# Substitutions in a minibinder against Rhodoferax CcmA

The target is the cell shape determination protein CcmA from Rhodoferax.

Target sequence: MEITDCDTLFVEGLVEATMDARLMEIAEPGAFKGSAEVDLAEIRGQFDGDLTVREKLVIYSTGCVSGKIRYGKLVIEEGGQLGGDIQFGALHSAKSASADKRMLVAAG

Starting binder sequence: MEEVIPIVLRMRPRDRKGISREEKFRRLKLNFIDIVEKMAEKNGLEILSPIEAKQEGDIITFKVIAKKKKKKKKKG

Backbone model:
Amino acid sequence: MEITDCDTLFVEGLVEATMDARLMEIAEPGAFKGSAEVDLAEIRGQFDGDLTVREKLVIYSTGCVSGKIRYGKLVIEEGGQLGGDIQFGALHSAKSASADKRMLVAAG
Amino acid sequence: MEEVIPIVLRMRPRDRKGISREEKFRRLKLNFIDIVEKMAEKNGLEILSPIEAKQEGDIITFKVIAKKKKKKKKKG
């Protein structure tokens, strides 16, 4: 069920899936519902569900992201929307052999 | 008229050594089919069109049109 053959995903309509990719871009008419883990995300449409962005999450002025959201860096344009369970620290699969790591710092 | 739900996904395949471009796209098509089937089952969708696939360089676009299954007839 998890989609892993995709490097770059462009969502331009309604998609419900579980995916692991490098780059995800949601266009204005696009909507993604489900779970995604990516390195980079650029959101101009809708995302609802679990999103882990290992490096950088960009939410444009038309973008709306809700659910359980984890990120390394966050850029949000004026008008962009972000809500739900939001946490800095997308800890790169470091379900960690070293349990002492803390990602919870300087969250904006 | 019932609301139409387009399912459109454009994807670039992961670069895998020794895998032809055709095979990479075939794997992505199977991924898209799985997404569509699960969405239709989970959400009670009727698929209205065949799966359209269009390749442009290393990106392939998949599209299908769906709608929620009707419980009533068209308005007269």

All structures and binding effects described here are computed predictions, not experimental findings.

## Trial 1: I5V, L9K, I35L, M39L

With these substitutions, the binder likely ranks far below the working design, initially the starting sequence. The variant cannot be placed reliably on the target. Binder Leu9, in the first strand, normally rests against target Leu9 and Val15, so lysine plausibly brings charge into a hydrophobic patch. The changes at helix residues Ile35 and Met39, which also touch the target, may contribute.

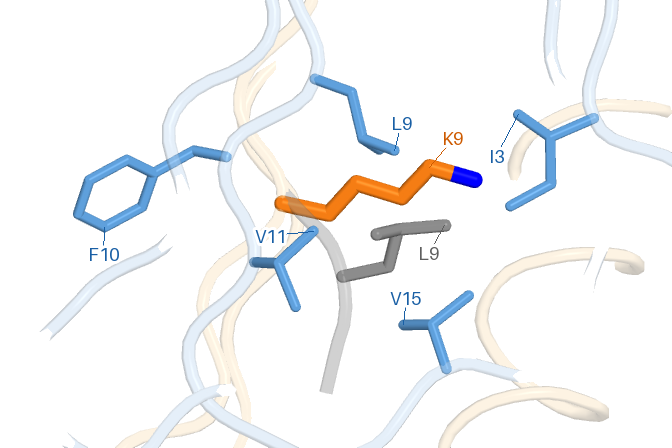
L9K near target Leu9 and Val15, with the old side chain gray, the new one orange and target residues blue. These views use one predicted model apiece and draw its polar contacts as dashes; a bond that most other predictions lack is treated as absent in the text.

## Trial 2: P6V, L9V, R14K, K68P

Our model estimates that this set leaves binding essentially unchanged. In the binder's loop, Lys14 keeps arginine's hydrogen bonds to target Thr4 and Asp5 but loses its link to Asp20. Binder Val9 no longer reaches target Val15. New backbone hydrogen bonds, from binder Val6 and Val8 to target Glu12 through Leu14, may compensate.

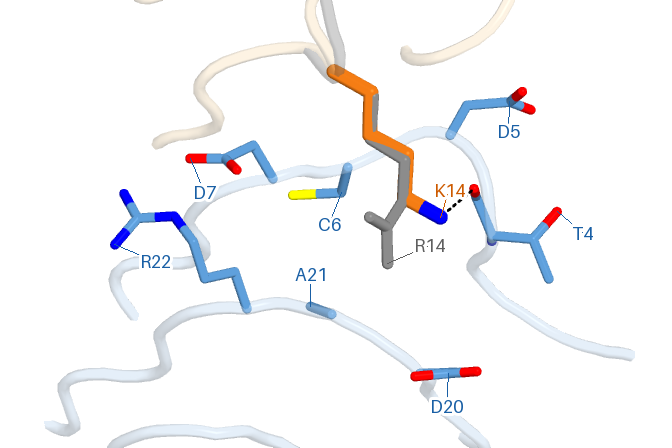
R14K beside target Thr4, Asp5 and Asp20.

## Trial 3: L9M, Q55I

The predicted binding call for this pair is no change. Binder Met9 covers target Leu9 and Val15 as leucine does, suggesting that another flexible hydrophobic side chain suits this patch. Binder position 55 stays clear of the target.

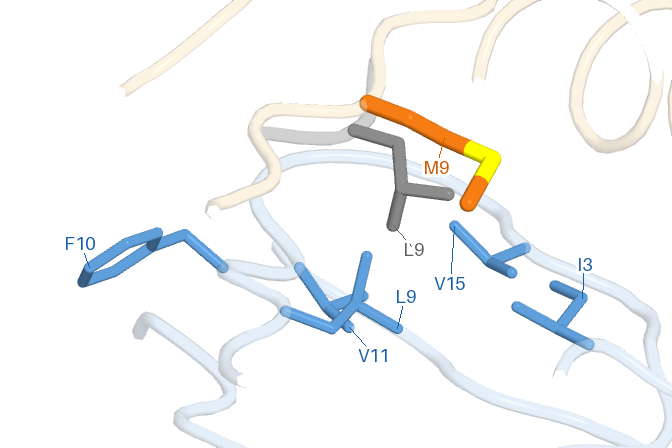
L9M beside target Leu9, Val11 and Val15.

## Trial 4: A66L, K72G

The binder with A66L and K72G is expected to match the working design. Neither position, in the binder's last strand and the tail beyond it, has a lasting target contact before or after substitution.

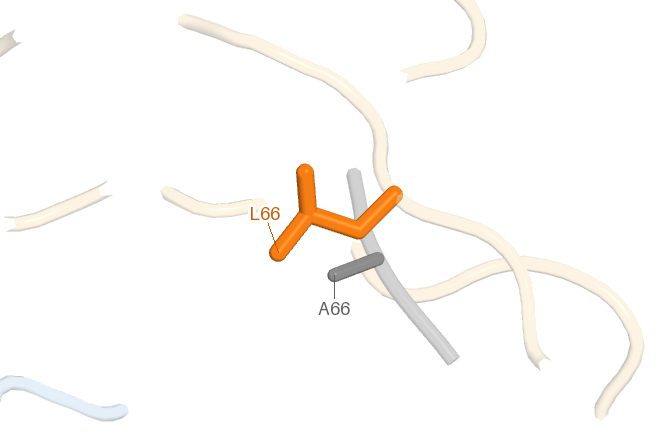
A66L, with no target residue close enough to draw.

## Trial 5: V8M, L9E, P13R, R27P

With these substitutions, the binder likely falls far below the working design. No dependable binding arrangement emerges. Glutamate at binder position 9 would face the hydrophobic patch, while proline could distort the helix where binder Arg27 meets target Asp5. Their effects cannot be separated from the other changes.

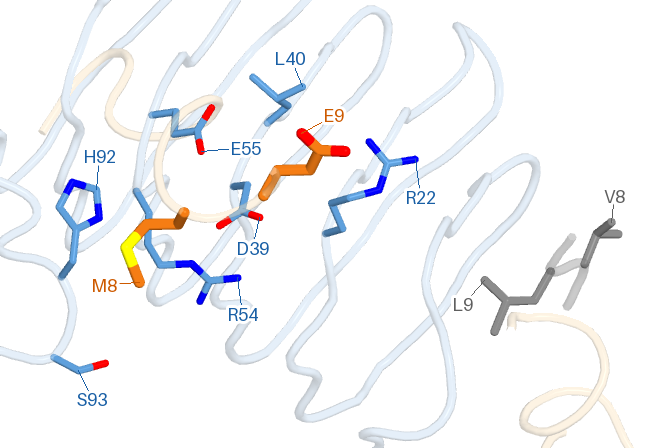
L9E and V8M, with the variant laid onto the earlier design's pose, near target Arg22, Asp39, Leu40 and Arg54.

## Trial 6: R10M, R14E

Our model estimates that this pair greatly diminishes binding. Binder Met10 retains the backbone hydrogen bond to target Phe10 but gives up the salt bridge to Glu12. Binder Glu14 loses its bonds to target Thr4 and Asp20 and places negative charge beside Asp5. Both changes remove positive charge facing acidic residues, which probably explains the loss.

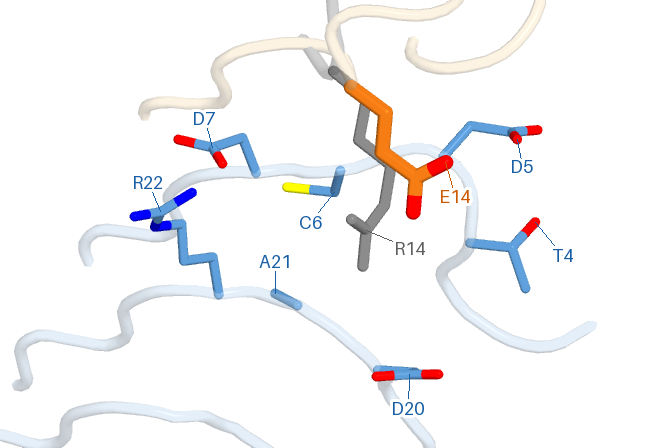
R14E among target Asp5, Asp7 and Asp20.

## Trial 7: P6I, M11Q, R14N, M39L

The predicted binding call for this set is a large loss. The variant's position on the target is uncertain. Glutamine puts a polar group where binder Met11 lies against target Cys6 and Leu9, and the short, neutral Asn14 cannot form arginine's salt bridge to target Asp20. Either could matter.

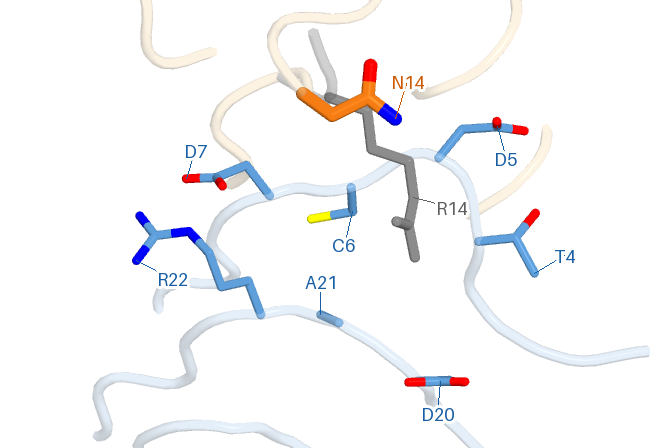
R14N near target Thr4, Asp5 and Asp20.

## Trial 8: I5M, I7M, R12Y, R27Y

The binder with these substitutions is expected to underperform the working design by a wide margin. No reliable complex is obtained, so the cause is unclear. Binder Arg12 normally pairs its backbone with target Asp7 and Thr8, and binder Arg27 touches target Asp5. Bulky, neutral tyrosines may suit these acidic surroundings poorly.

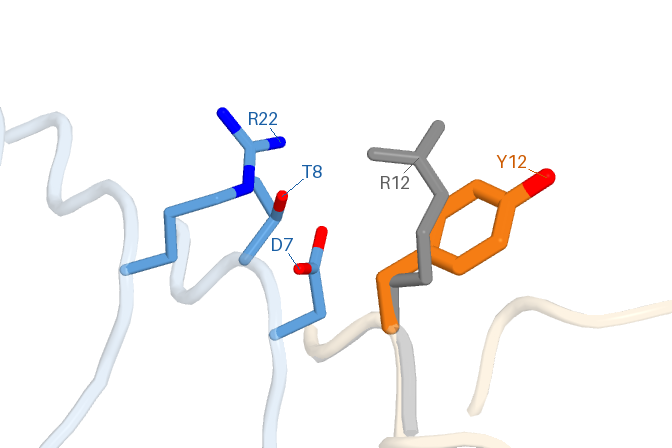
R12Y near target Asp7, Thr8 and Arg22.

## Trial 9: R10L, N31M

With R10L and N31M, the binder likely ranks below the working design. Binder Leu10 still touches target Phe10 and Glu12 but cannot form the salt bridge, and binder Arg14 disengages from target Asp20. Binder Met31 adds contact with target Asp5, apparently too little to offset the lost charge pairing.

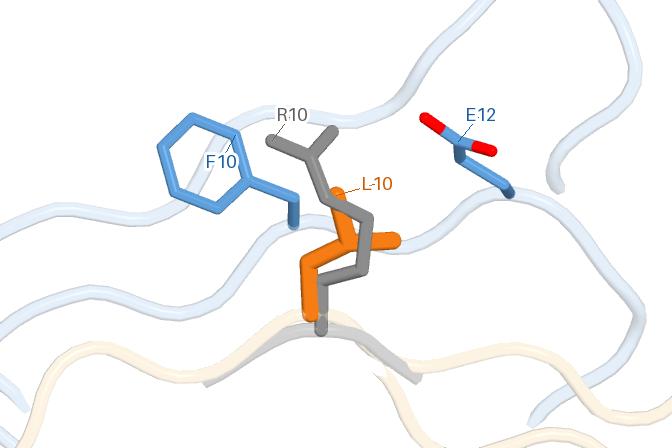
R10L beside target Phe10 and Glu12.

## Trial 10: I5M, R14N, L28Y, N31H

Our model estimates that this set sharply diminishes binding. It yields no trustworthy placement. Asn14 again removes the binder loop's positive charge. In the helix, Tyr28 and His31 may also crowd target Ile3, Asp5 and Cys6, which the smaller original side chains contact.

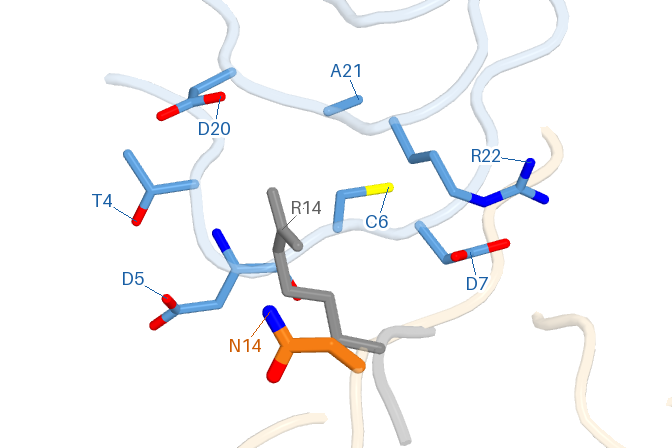
R14N near target Asp5, Cys6 and Asp20.

## Trial 11: P6Q, M11R, R12A, I59T

The predicted binding call here is a large loss. The binding geometry is unresolved. Binder Arg11 would bring charge against target Cys6 and Leu9, Ala12 removes the side chain lying along target Thr8, and Thr59 offers less hydrophobic cover for target Phe10. No single cause is isolated.

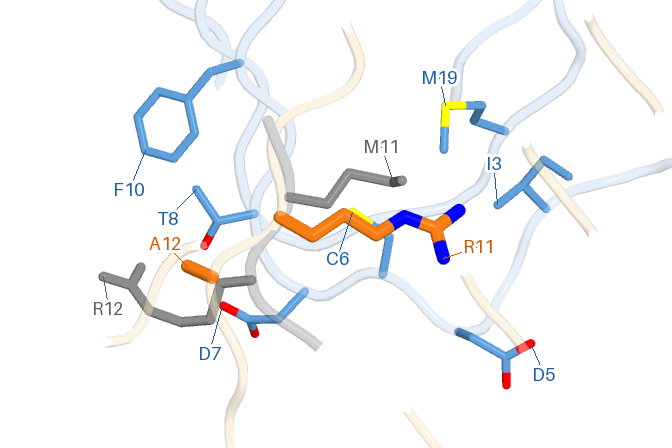
M11R and R12A, with the variant laid onto the earlier design's pose, near target Cys6, Asp7 and Thr8.

## Trial 12: R14Y, N31D

The binder with R14Y and N31D is expected to underperform the working design. Binder Tyr14 still lies along target Asp5 through Asp7 but loses the bonds to Thr4 and Asp20, suggesting that bulk does not replace charge. Binder Asp31 only grazes the target's N-terminus, where asparagine rests against Ile3.

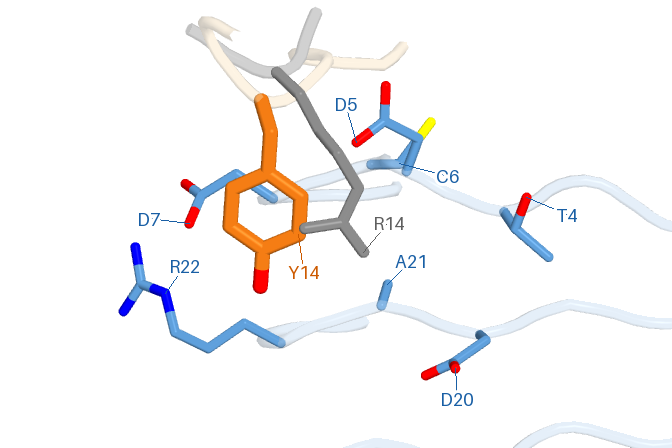
R14Y beside target Asp5, Cys6, Asp7 and Asp20.

## Trial 13: I7V, L9T

With I7V and L9T, the binder likely ranks below the working design. Binder position 7 remains peripheral, while Thr9 keeps target Leu9 but loses Val15. Valine gives up the same contact in trial 2 without a net penalty, so threonine's polarity may matter more than its size.

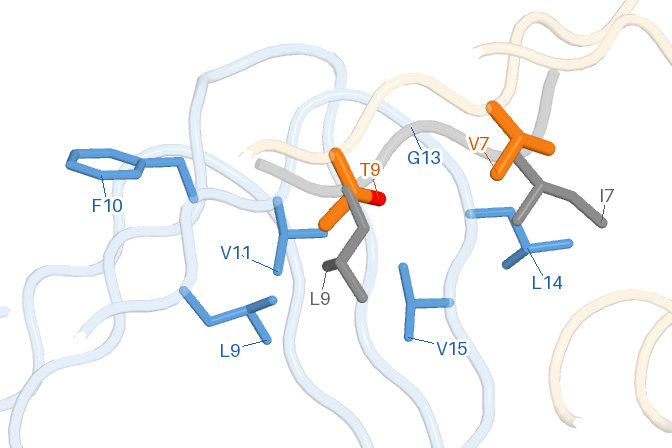
L9T and I7V near target Leu9, Leu14 and Val15.

## Trial 14: R14K, N31D, N43Y, T61S

Our model estimates that this set boosts binding, and it becomes the working design. Binder Tyr43 lies against target Glu16 and hydrogen-bonds to it, where asparagine hardly reaches. Binder Val8 gains backbone bonds to target Glu12 and Gly13, although weaker variants show these too. Binder Lys14 loses target Asp20, Asp31 sits near the like-charged target Asp5, and Ser61 makes no steady contact. Tyr43 is a plausible contributor but is not tested alone.

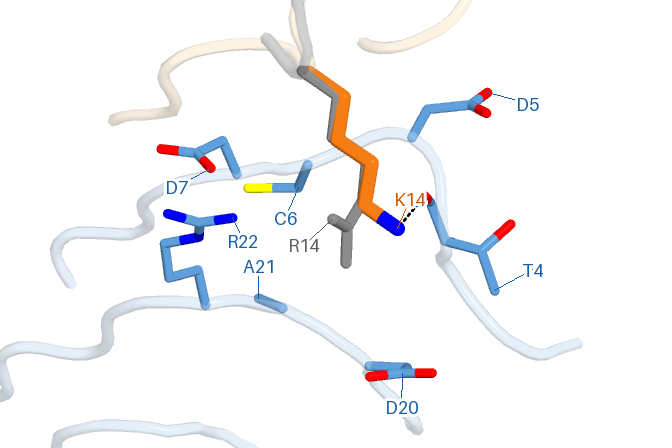
R14K near target Thr4, Asp5, Asp7 and Asp20.

## Trial 15: K14Q, I35K

The predicted binding call for this pair is a large loss. Binder Gln14 drops the positive charge and the hydrogen bond to target Thr4. Binder Lys35 trades hydrophobic contact with target Ile3 and Ala17 for contact with Met1 and a salt bridge to Glu16, apparently a poor exchange. Binder Val8 also loses its backbone pairing.

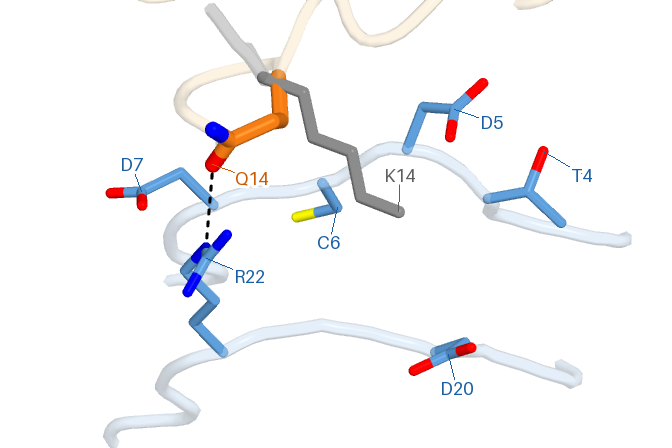
K14Q beside target Thr4, Asp5 and Asp7.

## Trial 16: V8F, I59W

The binder with V8F and I59W is expected to underperform the working design. Binder Phe8 preserves the backbone bonds to target Glu12 and Gly13, and Trp59 adds contact with target Thr8 and Phe10. Binder Arg12 now lies near the like-charged target Arg22, but the contacts do not clearly explain the loss.

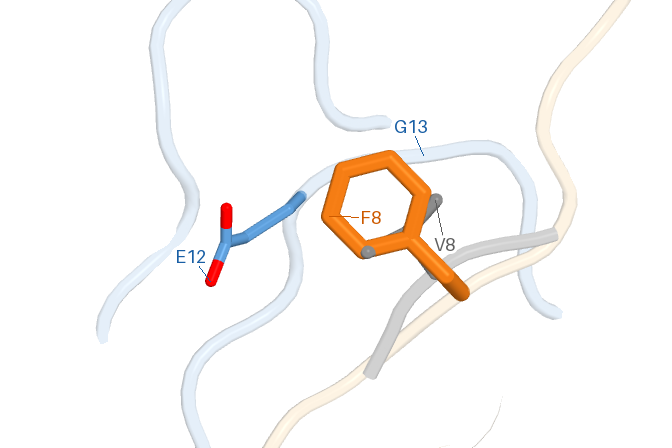
V8F beside target Glu12 and Gly13.

## Trial 17: V8A, K14R

With V8A and K14R, the binder likely ranks above the working design, and both substitutions are carried forward. Binder Arg14 recovers the salt bridge and hydrogen bond to target Asp20, consistent with arginine's longer reach. Binder Ala8 keeps valine's contacts with target Glu12 and Gly13, so a small side chain appears sufficient. Credit cannot be divided between them.

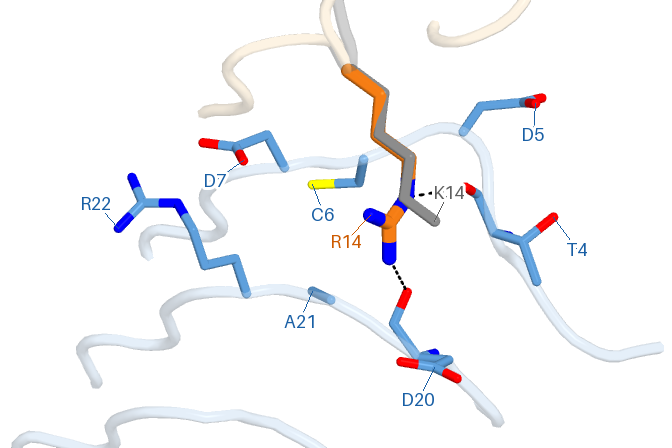
K14R beside target Thr4, Asp5 and Asp20.

## Trial 18: L9V, K38Y

Our model estimates that this pair does not appreciably change binding. Binder Val9 again loses target Val15, while Tyr38 settles against target Met1 and Glu16, where lysine only brushes Met1. The effects may cancel, or both may be small.

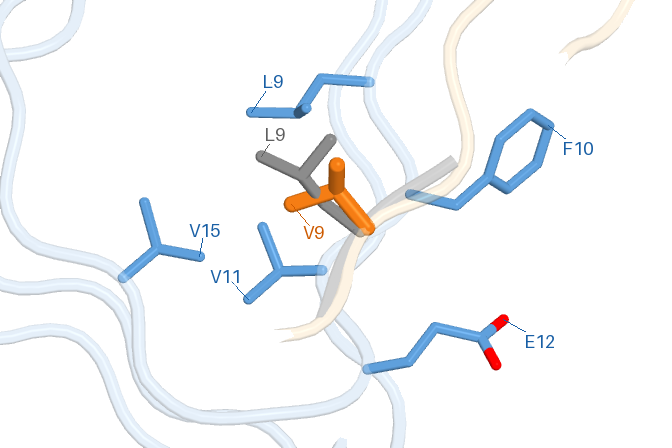
L9V near target Leu9, Val11 and Val15.

## Trial 19: D34Q, Y43H

The predicted binding call for this pair is no change. Binder His43 reproduces tyrosine's contact and hydrogen bond with target Glu16, and Gln34 remains marginal. Binder Lys38 gains a salt bridge to target Glu2, perhaps balancing the hydrogen bonds that binder Arg14 loses to target Thr4 and Asp20.

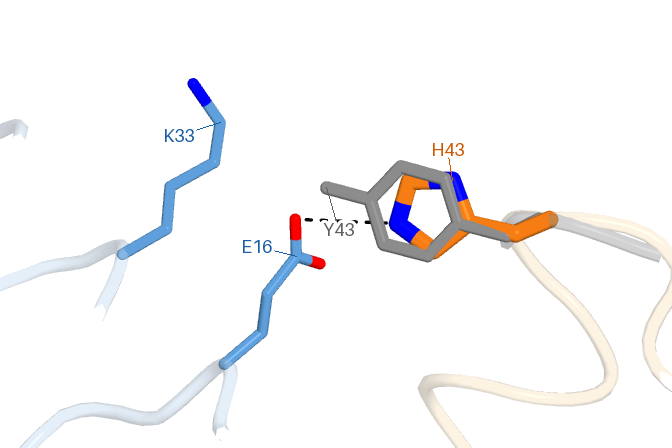
Y43H near target Glu16 and Lys33.

## The resulting design

The best design comes from trial 17 and differs from the start by V8A, N31D, N43Y and T61S. It is predicted to bind far better than the starting design, with a confidently modelled interface.

Final binder sequence: MEEVIPIALRMRPRDRKGISREEKFRRLKLDFIDIVEKMAEKYGLEILSPIEAKQEGDIISFKVIAKKKKKKKKKG

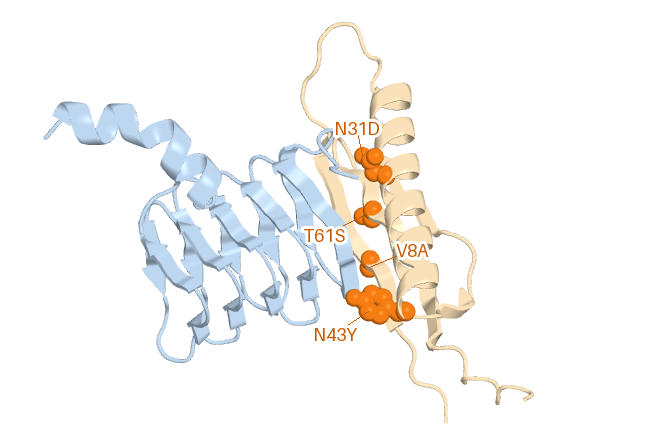
The whole final complex, with the target pale blue, the binder pale orange and side chains that differ from the start as orange spheres.

## What the target wants from a binder

The predictions favor a binder strand, spanning positions 6 to 12, that pairs its backbone with the target from Asp7 to Leu14. Alanine suffices at position 8. Position 9 favors a hydrophobic side chain against target Leu9 and Val15, with leucine, methionine and valine all tolerated. Binder Met11, against target Cys6 and Leu9, and Arg12, along target Thr8, appear worth retaining.

Positive charge is favored at binder position 10, opposite target Glu12, and at position 14, among target Asp5, Asp7 and Asp20. Lysine is tolerated at 14, but only arginine bridges to Asp20.

On the binder's helix, the predictions favor keeping hydrophobic Leu28, Ile35 and Met39 against the target. Binder Lys42 and a hydrogen-bonding ring at position 43, tyrosine or histidine, suit target Glu16.

Changes to avoid are polar or charged residues at binder positions 9, 11 and 35, loss of positive charge at 10 or 14, and large aromatics at 8 and 59 together. Each of these preferences is inferred from substitutions made in combination.